Biochemist: Which surface of the target, a DUF2118 domain-containing protein from Thermoprotei, does this 64-residue minibinder cover?

Target: MERELRKGFPYIAVSSRCVEDPDRYGKRYCVEDPGENPVVTAGCSSNCSDCYVEVPYEEAEQLIMGSGVIKCGFIIMWEGSDQCLLVREGVAAHNIEIEGYRVYGIVSEGESVTKGDRIAYIVTGKGEVRTVRSSFAGVVAYAAQKPESKPEKLLLIIIGGENVRRARILGTR

Starting binder: QDEEDDEEIIEEIERELIRLKKQLKNGKGGSSYYYIIRRKIAQFAELLKFLERRMERKRKRRRQ

Modelled complex:
């Protein structure tokens, strides 16, 4: 039985250093990462040295996606949950862009995949259904459908499990 | 063999629809995320309908 039935809608915060005007954006989160267990707190007090800011989900793609690495640290959060994923700047990432006449993603943020796992279906213009399988093992750290692209597009960012940190958000409802 | 593959895909899509519908109930209405989830539900319903029609055509061909 899949565990995704309890997760709410995902949202994202990025390191405030990655945005030009963090005051334009939403809620802030302070990250303390002493090495073993990161602590994520809602809000950034004056004593916070590592502040993250919520941005519109689709806008985060250009901020976090580098060439084979994550170029901006981020937190994935879920509505109705105090659980989050923390991904640091500089970790290796596999960016998978799936294109087709219709694209149906079947994995979500926080899910683990192994090589050969189904991650999407494509329906071609001729009505064929093709299964897209992962060439990589890891955790899906970000998933976004491109709005109304001529061929439909889905972006997945897969991070090795050792580079994804799980934490609770303190001070959340 | 193609019918068996379609059945596996159908079962997976049905599970995904259940997950998405629960995600919708647990989310706050009126946000852009809410509309994104509704769109994804509609997309999977479209795929399910497509696969069911393919299976019916294969069954019709077998009865000839």
């Amino acid at each position: 039985m899949e565990r995704e039935l309890r997760k709410g809608f995902p949202y994202i915060a990025v390191s405030s250093r990655c945005v030009e005007d963090p005051d334009r954006y939403g809620k802030r989160y302070c990250v303390e990462d002493p090495g073993e267990n990161p602590v994520v707190t809602a809000g950034c007090s004056s004593n916070c040295s590592d502040c993250y800011v919520e941005v519109p989900y689709e806008e985060a793609e250009q901020l976090i996606m580098g060439s084979g690495v994550i170029k901006c640290g981020f937190i994935i959060m879920w509505e109705g949950s105090d659980q989050c994923l923390l991904v640091r700047e500089g970790v290796a990432a596999h960016n998978i862009e799936i294109e087709g006449y219709r694209v149906y993603g079947i994995v979500s943020e926080g899910e683990s995949v192994t090589k050969g796992d189904r991650i999407a279906y494509i329906v071609t213009g001729k009505g064929e259904v093709r299964t897209v399988r992962s060439s990589f093992a890891g955790v899906v750290a970000y998933a976004a459908q491109k709005p109304e692209s001529k061929p439909e597009k889905l972006l997945l960012i897969i991070i090795g499990g050792e580079n994804v940190r799980r934490a609770r958000i303190l001070g959340t409802r | 063999q193609d019918e068996e593959d379609d059945e596996e895909i159908i079962e997976e899509i049905e599970r995904e629809l259940i997950r998405l519908k629960k995600q919708l109930k647990n989310g706050k209405g009126g946000s852009s995320y809410y509309y994104i989830i509704r769109r994804k539900i509609a997309q999977f319903a479209e795929l399910l309908k497509f696969l069911e029609r393919r299976m019916e055509r294969k069954r019709k061909r077998r009865r000839q």

Structural biologist: Its two helices lie mostly across strands, covering the target's aromatic F9, Y104 and Y121 and reaching its charged R102 and R118. All structures and binding outcomes here are computed predictions, not measurements.

Biochemist: Round one is G27D+Q43Y. Binder G27 grazes target E79, and Q43 rests against target Y104. Does the variant hold on more tightly?

Structural biologist: Seemingly not; its predicted grip loosens. No reliable pose emerges, so neither edit can be singled out.

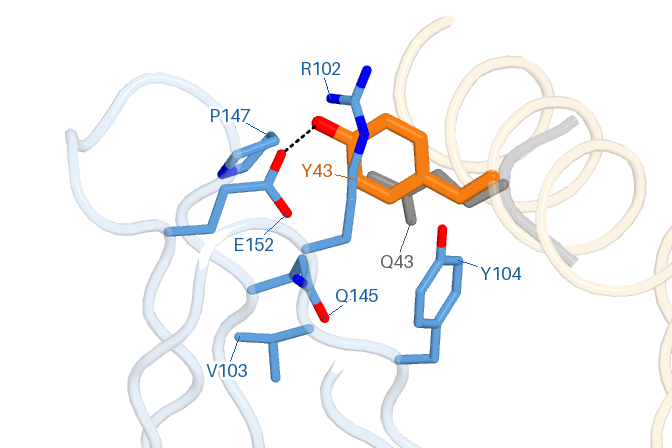
Q43Y near target R102, Y104 and E152, with the old side chain gray, the new one orange and target residues blue. The close-ups each come from a single predicted structure, whose polar contacts are dashed; the text follows the consensus of the predictions, so the two can differ.

Biochemist: Binder E16 brushes target G105 and I106. Does E16V+Q43I, again changing the neighbor of Y104, reduce affinity?

Structural biologist: Yes, predicted affinity falls. Both edits replace polar groups with branched hydrocarbons, but the placement is too uncertain to explain the loss.

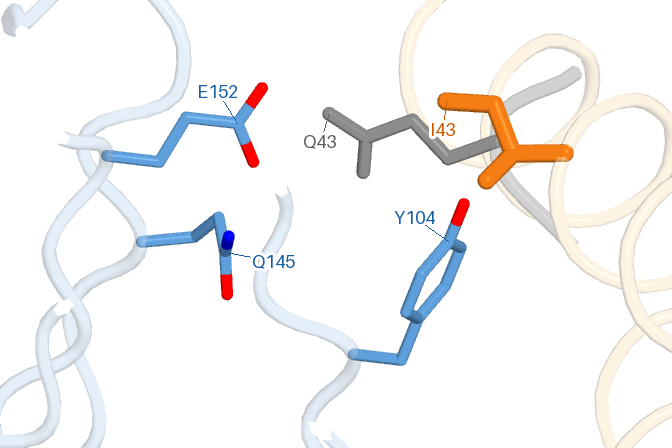
Q43I near target Y104, Q145 and E152.

Biochemist: Binder I9 and L47 both touch target Y121, and L47 also meets Y104. Does I9N+L47A make a better binder?

Structural biologist: No, a worse one is predicted, with no dependable pose. Making one side chain polar and shortening the other probably strips hydrophobic cover from those tyrosines.

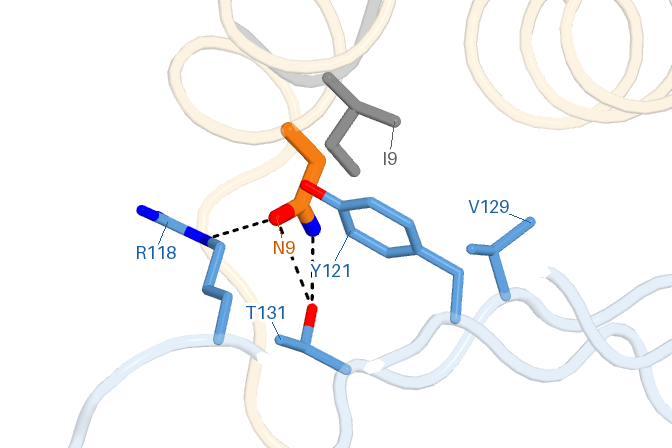
I9N near target R118, Y121 and V129.

Biochemist: Binder K40 skims target G105, and E46 forms a salt bridge with target R102. Does K40L+E46K grip more tightly?

Structural biologist: Seemingly not; the modelled grip is far looser, and the binder has no clear placement. Lysine at 46 could turn attraction to R102 into repulsion, though K40L may contribute.

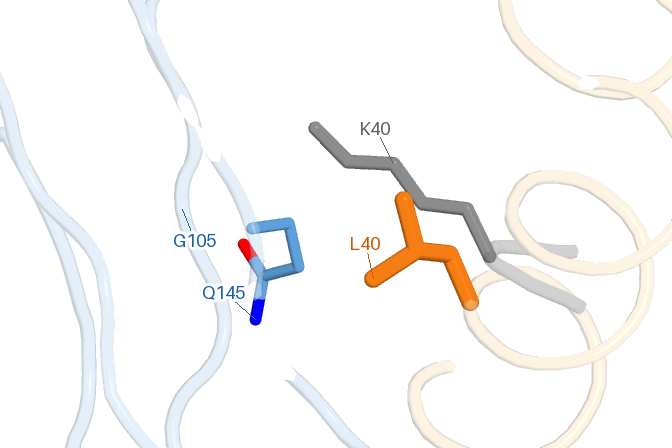
K40L near target G105 and Q145.

Biochemist: Binder K22 just reaches target L5, while F44 lies against target Y104 and I106. Does K22R+F44Y reduce affinity?

Structural biologist: No, it raises predicted affinity and replaces the starting design as the parent sequence. R22 settles against L5, and Y44 keeps the Y104 contact while hydrogen bonding to the target's G105 backbone. Tyrosine plausibly suits this spot by adding a hydroxyl to the ring, but either edit could carry the gain.

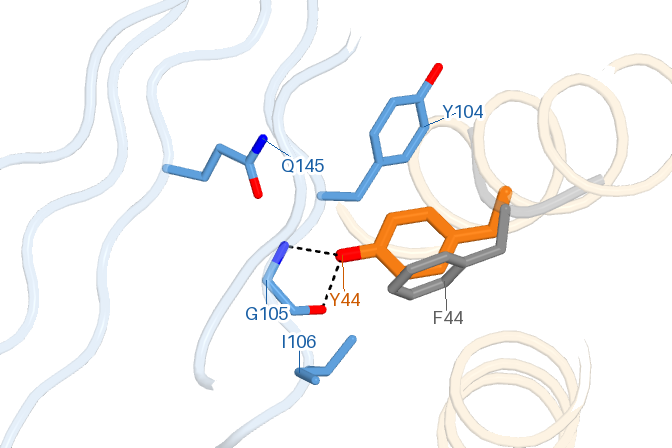
F44Y near target Y104, G105 and I106.

Biochemist: In the binder's loop, G27 grazes target G8, F9 and E79, while K28 touches E79 and makes a backbone hydrogen bond to it. Does G27V+K28W make a better binder?

Structural biologist: No, the prediction is worse. V27 only brushes E79, W28 finds no stable partner, and binder N26 loses its hydrogen bonds to the target's L5 and K7 backbone. The loop may accommodate this much bulk poorly.

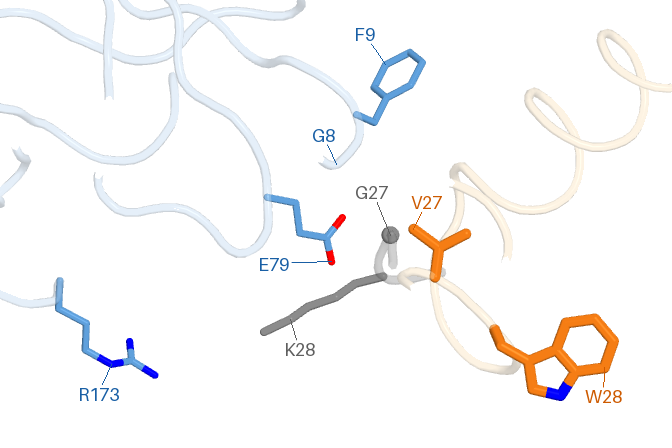
G27V+K28W near target G8, F9 and E79.

Biochemist: Binder Q43 now only skims target Y104 and E152. Does Q43M alone tighten the hold?

Structural biologist: Seemingly not; the computed hold loosens. M43 lies against Y104, but the binder shifts, losing packing from E8 to target R118, E16 to I106 and R22 to L5. The local hydrophobic contact apparently cannot repay those losses.

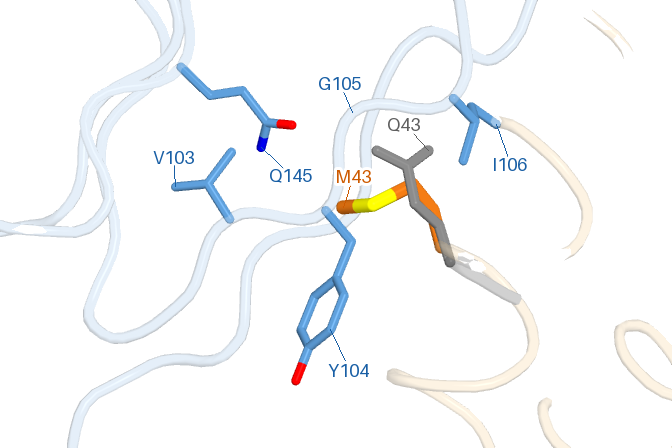
Q43M near target Y104 and Q145, with the old binder laid onto the new pose.

Biochemist: Binder E8 touches target R118 and forms a salt bridge with it. Does E8D+Q43R, also replacing that glutamine near Y104 and E152, reduce affinity?

Structural biologist: No, predicted affinity rises, and this becomes the parent sequence. D8 keeps the bridge, while R43 lies against Y104 and pairs with E152. Arginine offers a positive charge that tyrosine, isoleucine and methionine lack, which may explain the gain, although the two edits aren't separated.

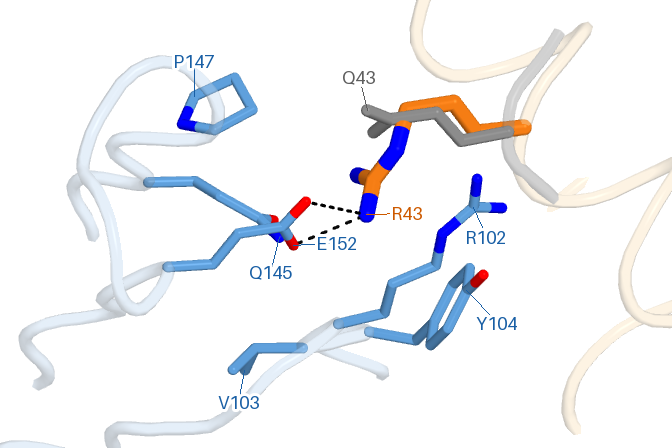
Q43R near target R102, Y104 and E152.

Biochemist: Binder E12 touches target I106, R118 and Y121, with a salt bridge to R118 and a hydrogen bond to Y121. Does E12I make a better binder?

Structural biologist: Yes, by prediction, and it joins the parent sequence. I12 touches the same residues, while binder E4 takes over both polar interactions. The likely benefit is hydrophobic cover for this patch without giving up the charge pairing.

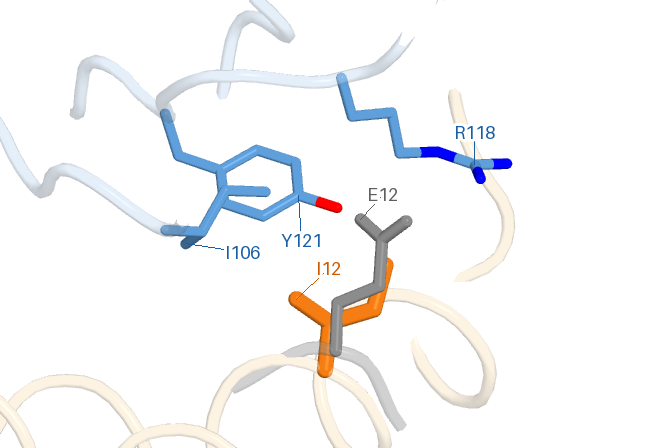
E12I near target I106, R118 and Y121.

Biochemist: Binder Q23 touches target G8 and F9 and hydrogen bonds to the G8 backbone; G29 has no lasting contact. Does Q23F+G29P hold on more tightly?

Structural biologist: Seemingly not; its predicted grip loosens. F23 meets G8, but its ring cannot make that bond, and binder R22 and N26 lose contacts with target L5. Lost polar anchoring is a plausible cause, though this round cannot separate the edits.

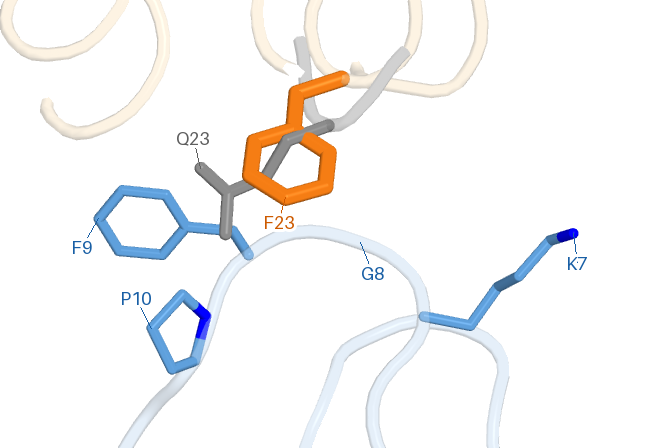
Q23F near target K7, G8 and F9.

Biochemist: Binder F50 rests on target V123 and G127. Does Q23F+F50L, again replacing the glutamine bonded to G8, reduce affinity?

Structural biologist: Yes, predicted affinity drops sharply. F23 touches target K7 and G8, and L50 keeps only V123. Binder N26 and K28 lose hydrogen bonds to target L5 and E79, so two distant parts of the interface may be weakening together.

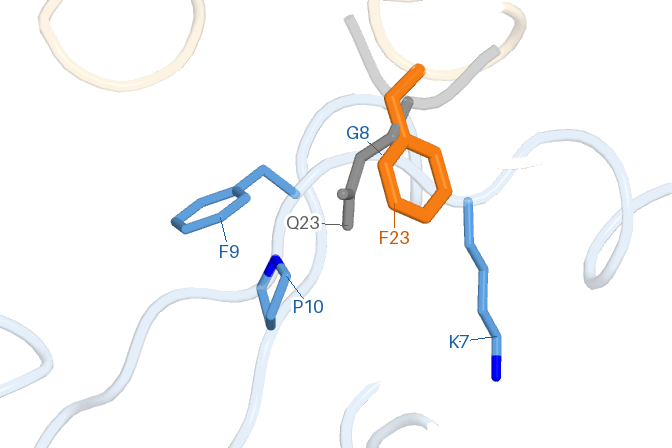
Q23F beside target K7, G8, F9 and P10.

Biochemist: Does Q23F by itself, at that same G8 and F9 contact, make a better binder?

Structural biologist: No, a worse one in the predictions. The ring meets K7 and G8, but the G8 hydrogen bond goes, as do binder N26's contacts with target L5 and R6. Q23F is therefore enough to do harm, and F50L probably deepens the loss when they are paired.

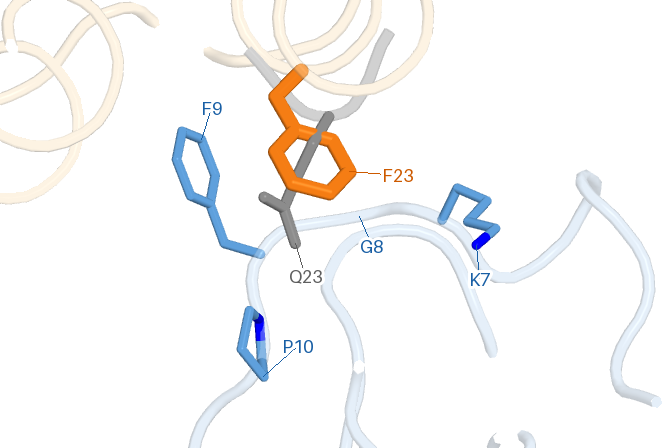
Q23F alone near target K7, G8 and F9.

Biochemist: Neither binder D5 nor D8 has a persistent target contact in the current parent sequence. Does D5E+D8E grip more tightly?

Structural biologist: Seemingly not; the modelled grip stays similar, so the parent sequence stands. E5 grazes target T131 and E8 bridges to R118, perhaps adding little because binder E4 already pairs with that arginine.

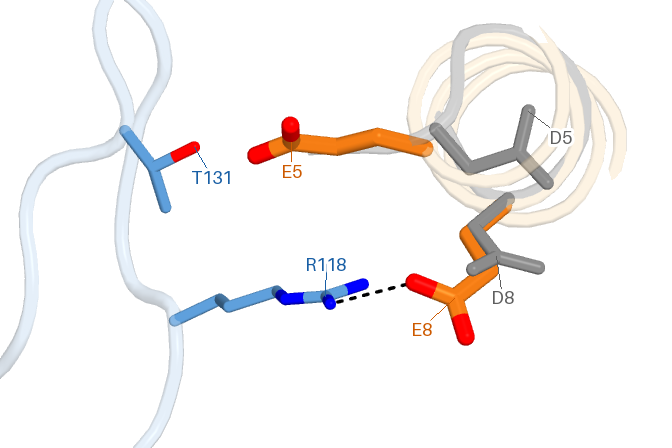
D5E+D8E near target R118 and T131.

Biochemist: Does F50Y, changing the ring against target V123 and G127, reduce affinity?

Structural biologist: No, predicted affinity stays about level, and the edit isn't kept. Y50 touches G127 and hydrogen bonds to its backbone, but loses V123, while binder R43 loses a hydrogen bond to the target's V103 backbone. These changes may cancel.

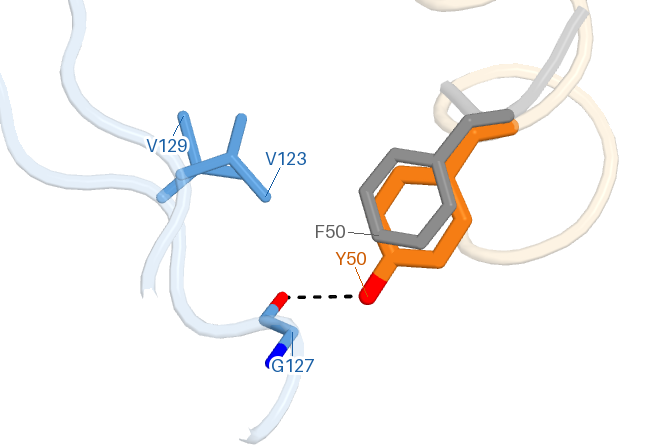
F50Y near target V123, G127 and V129.

Biochemist: Binder G29 has no regular partner on the target. Does G29P alone make a better binder?

Structural biologist: No, it's predicted to be much the same, and glycine stays. Proline finds no partner either. The loop seems to tolerate it, which points to Q23F as the problem in their earlier pairing.

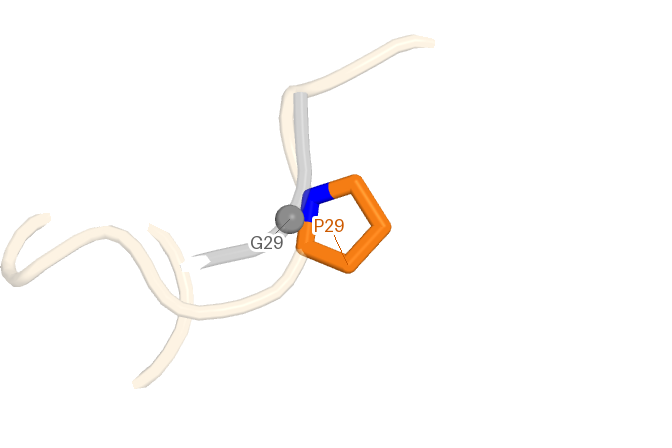
G29P, with no target residue close enough to be drawn.

Biochemist: Binder E16 lightly touches target G105 and I106. Does E16Q hold on more tightly?

Structural biologist: Seemingly not; the computed grip is similar, so E16 remains. Q16 contacts I106 and hydrogen bonds to its backbone, but binder Q23 loses its contact with target F9, possibly offsetting that.

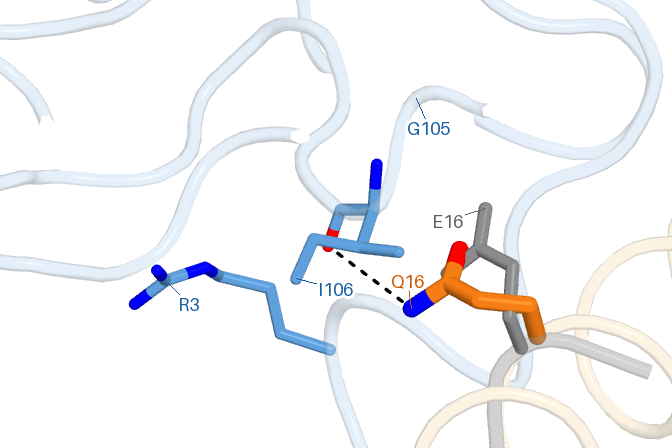
E16Q near target G105 and I106.

Biochemist: Binder I13 sits against target Y121, and K40 now grazes target Q145. Does I13V+K40F reduce affinity?

Structural biologist: No, expected affinity hardly changes, and neither edit is kept. F40 lies against target Q145 and P147, while the shorter V13 scarcely reaches Y121. A gain at one site may balance a loss at the other.

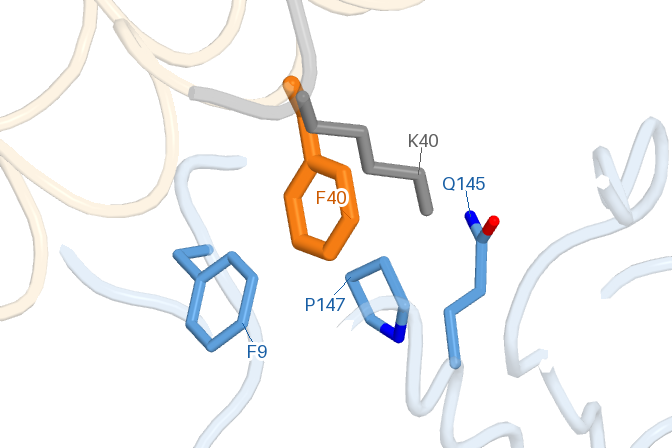
K40F near target F9, Q145 and P147.

Biochemist: Which design comes out best overall?

Structural biologist: The parent sequence from round nine, carrying E8D+E12I+K22R+Q43R+F44Y. It is predicted to bind far better than the start, with a confidently modelled interface.

Final binder: QDEEDDEDIIEIIERELIRLKRQLKNGKGGSSYYYIIRRKIARYAELLKFLERRMERKRKRRRQ

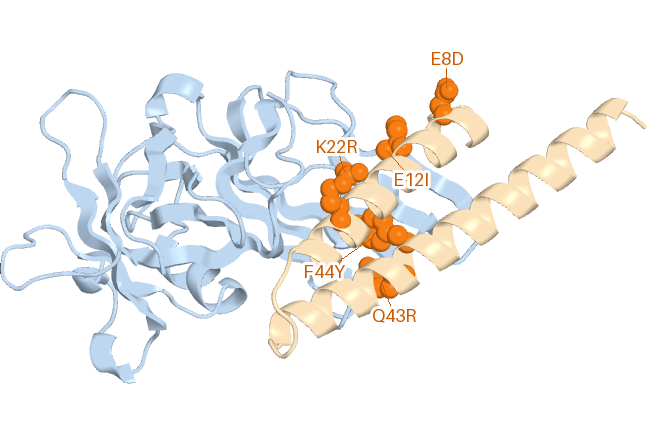
The final complex, with the target pale blue, the binder pale orange and side chains that differ from the start as orange spheres.

Biochemist: So what does this target want from a binder?

Structural biologist: The predictions favor hydrophobic cover for its aromatic residues: binder I9, I12 and I13 over target Y121, Y44 and L47 over Y104, and L24, Y33, Y34 and I37 around F9. Nearby they favor complementary charges, with binder E4 facing target R118 and R43 facing E152. Binder Q23, N26 and Y44 add hydrogen bonds to the target's backbone, and either phenylalanine or tyrosine serves at position 50.

They disfavor phenylalanine at 23 and methionine at 43. Paired edits also argue, less directly, against bulk at 27 and 28, a positive charge at 46, and loss of hydrophobic surface at 9, 47 or 50. An added contact need not improve predicted binding, particularly when an existing one is lost elsewhere.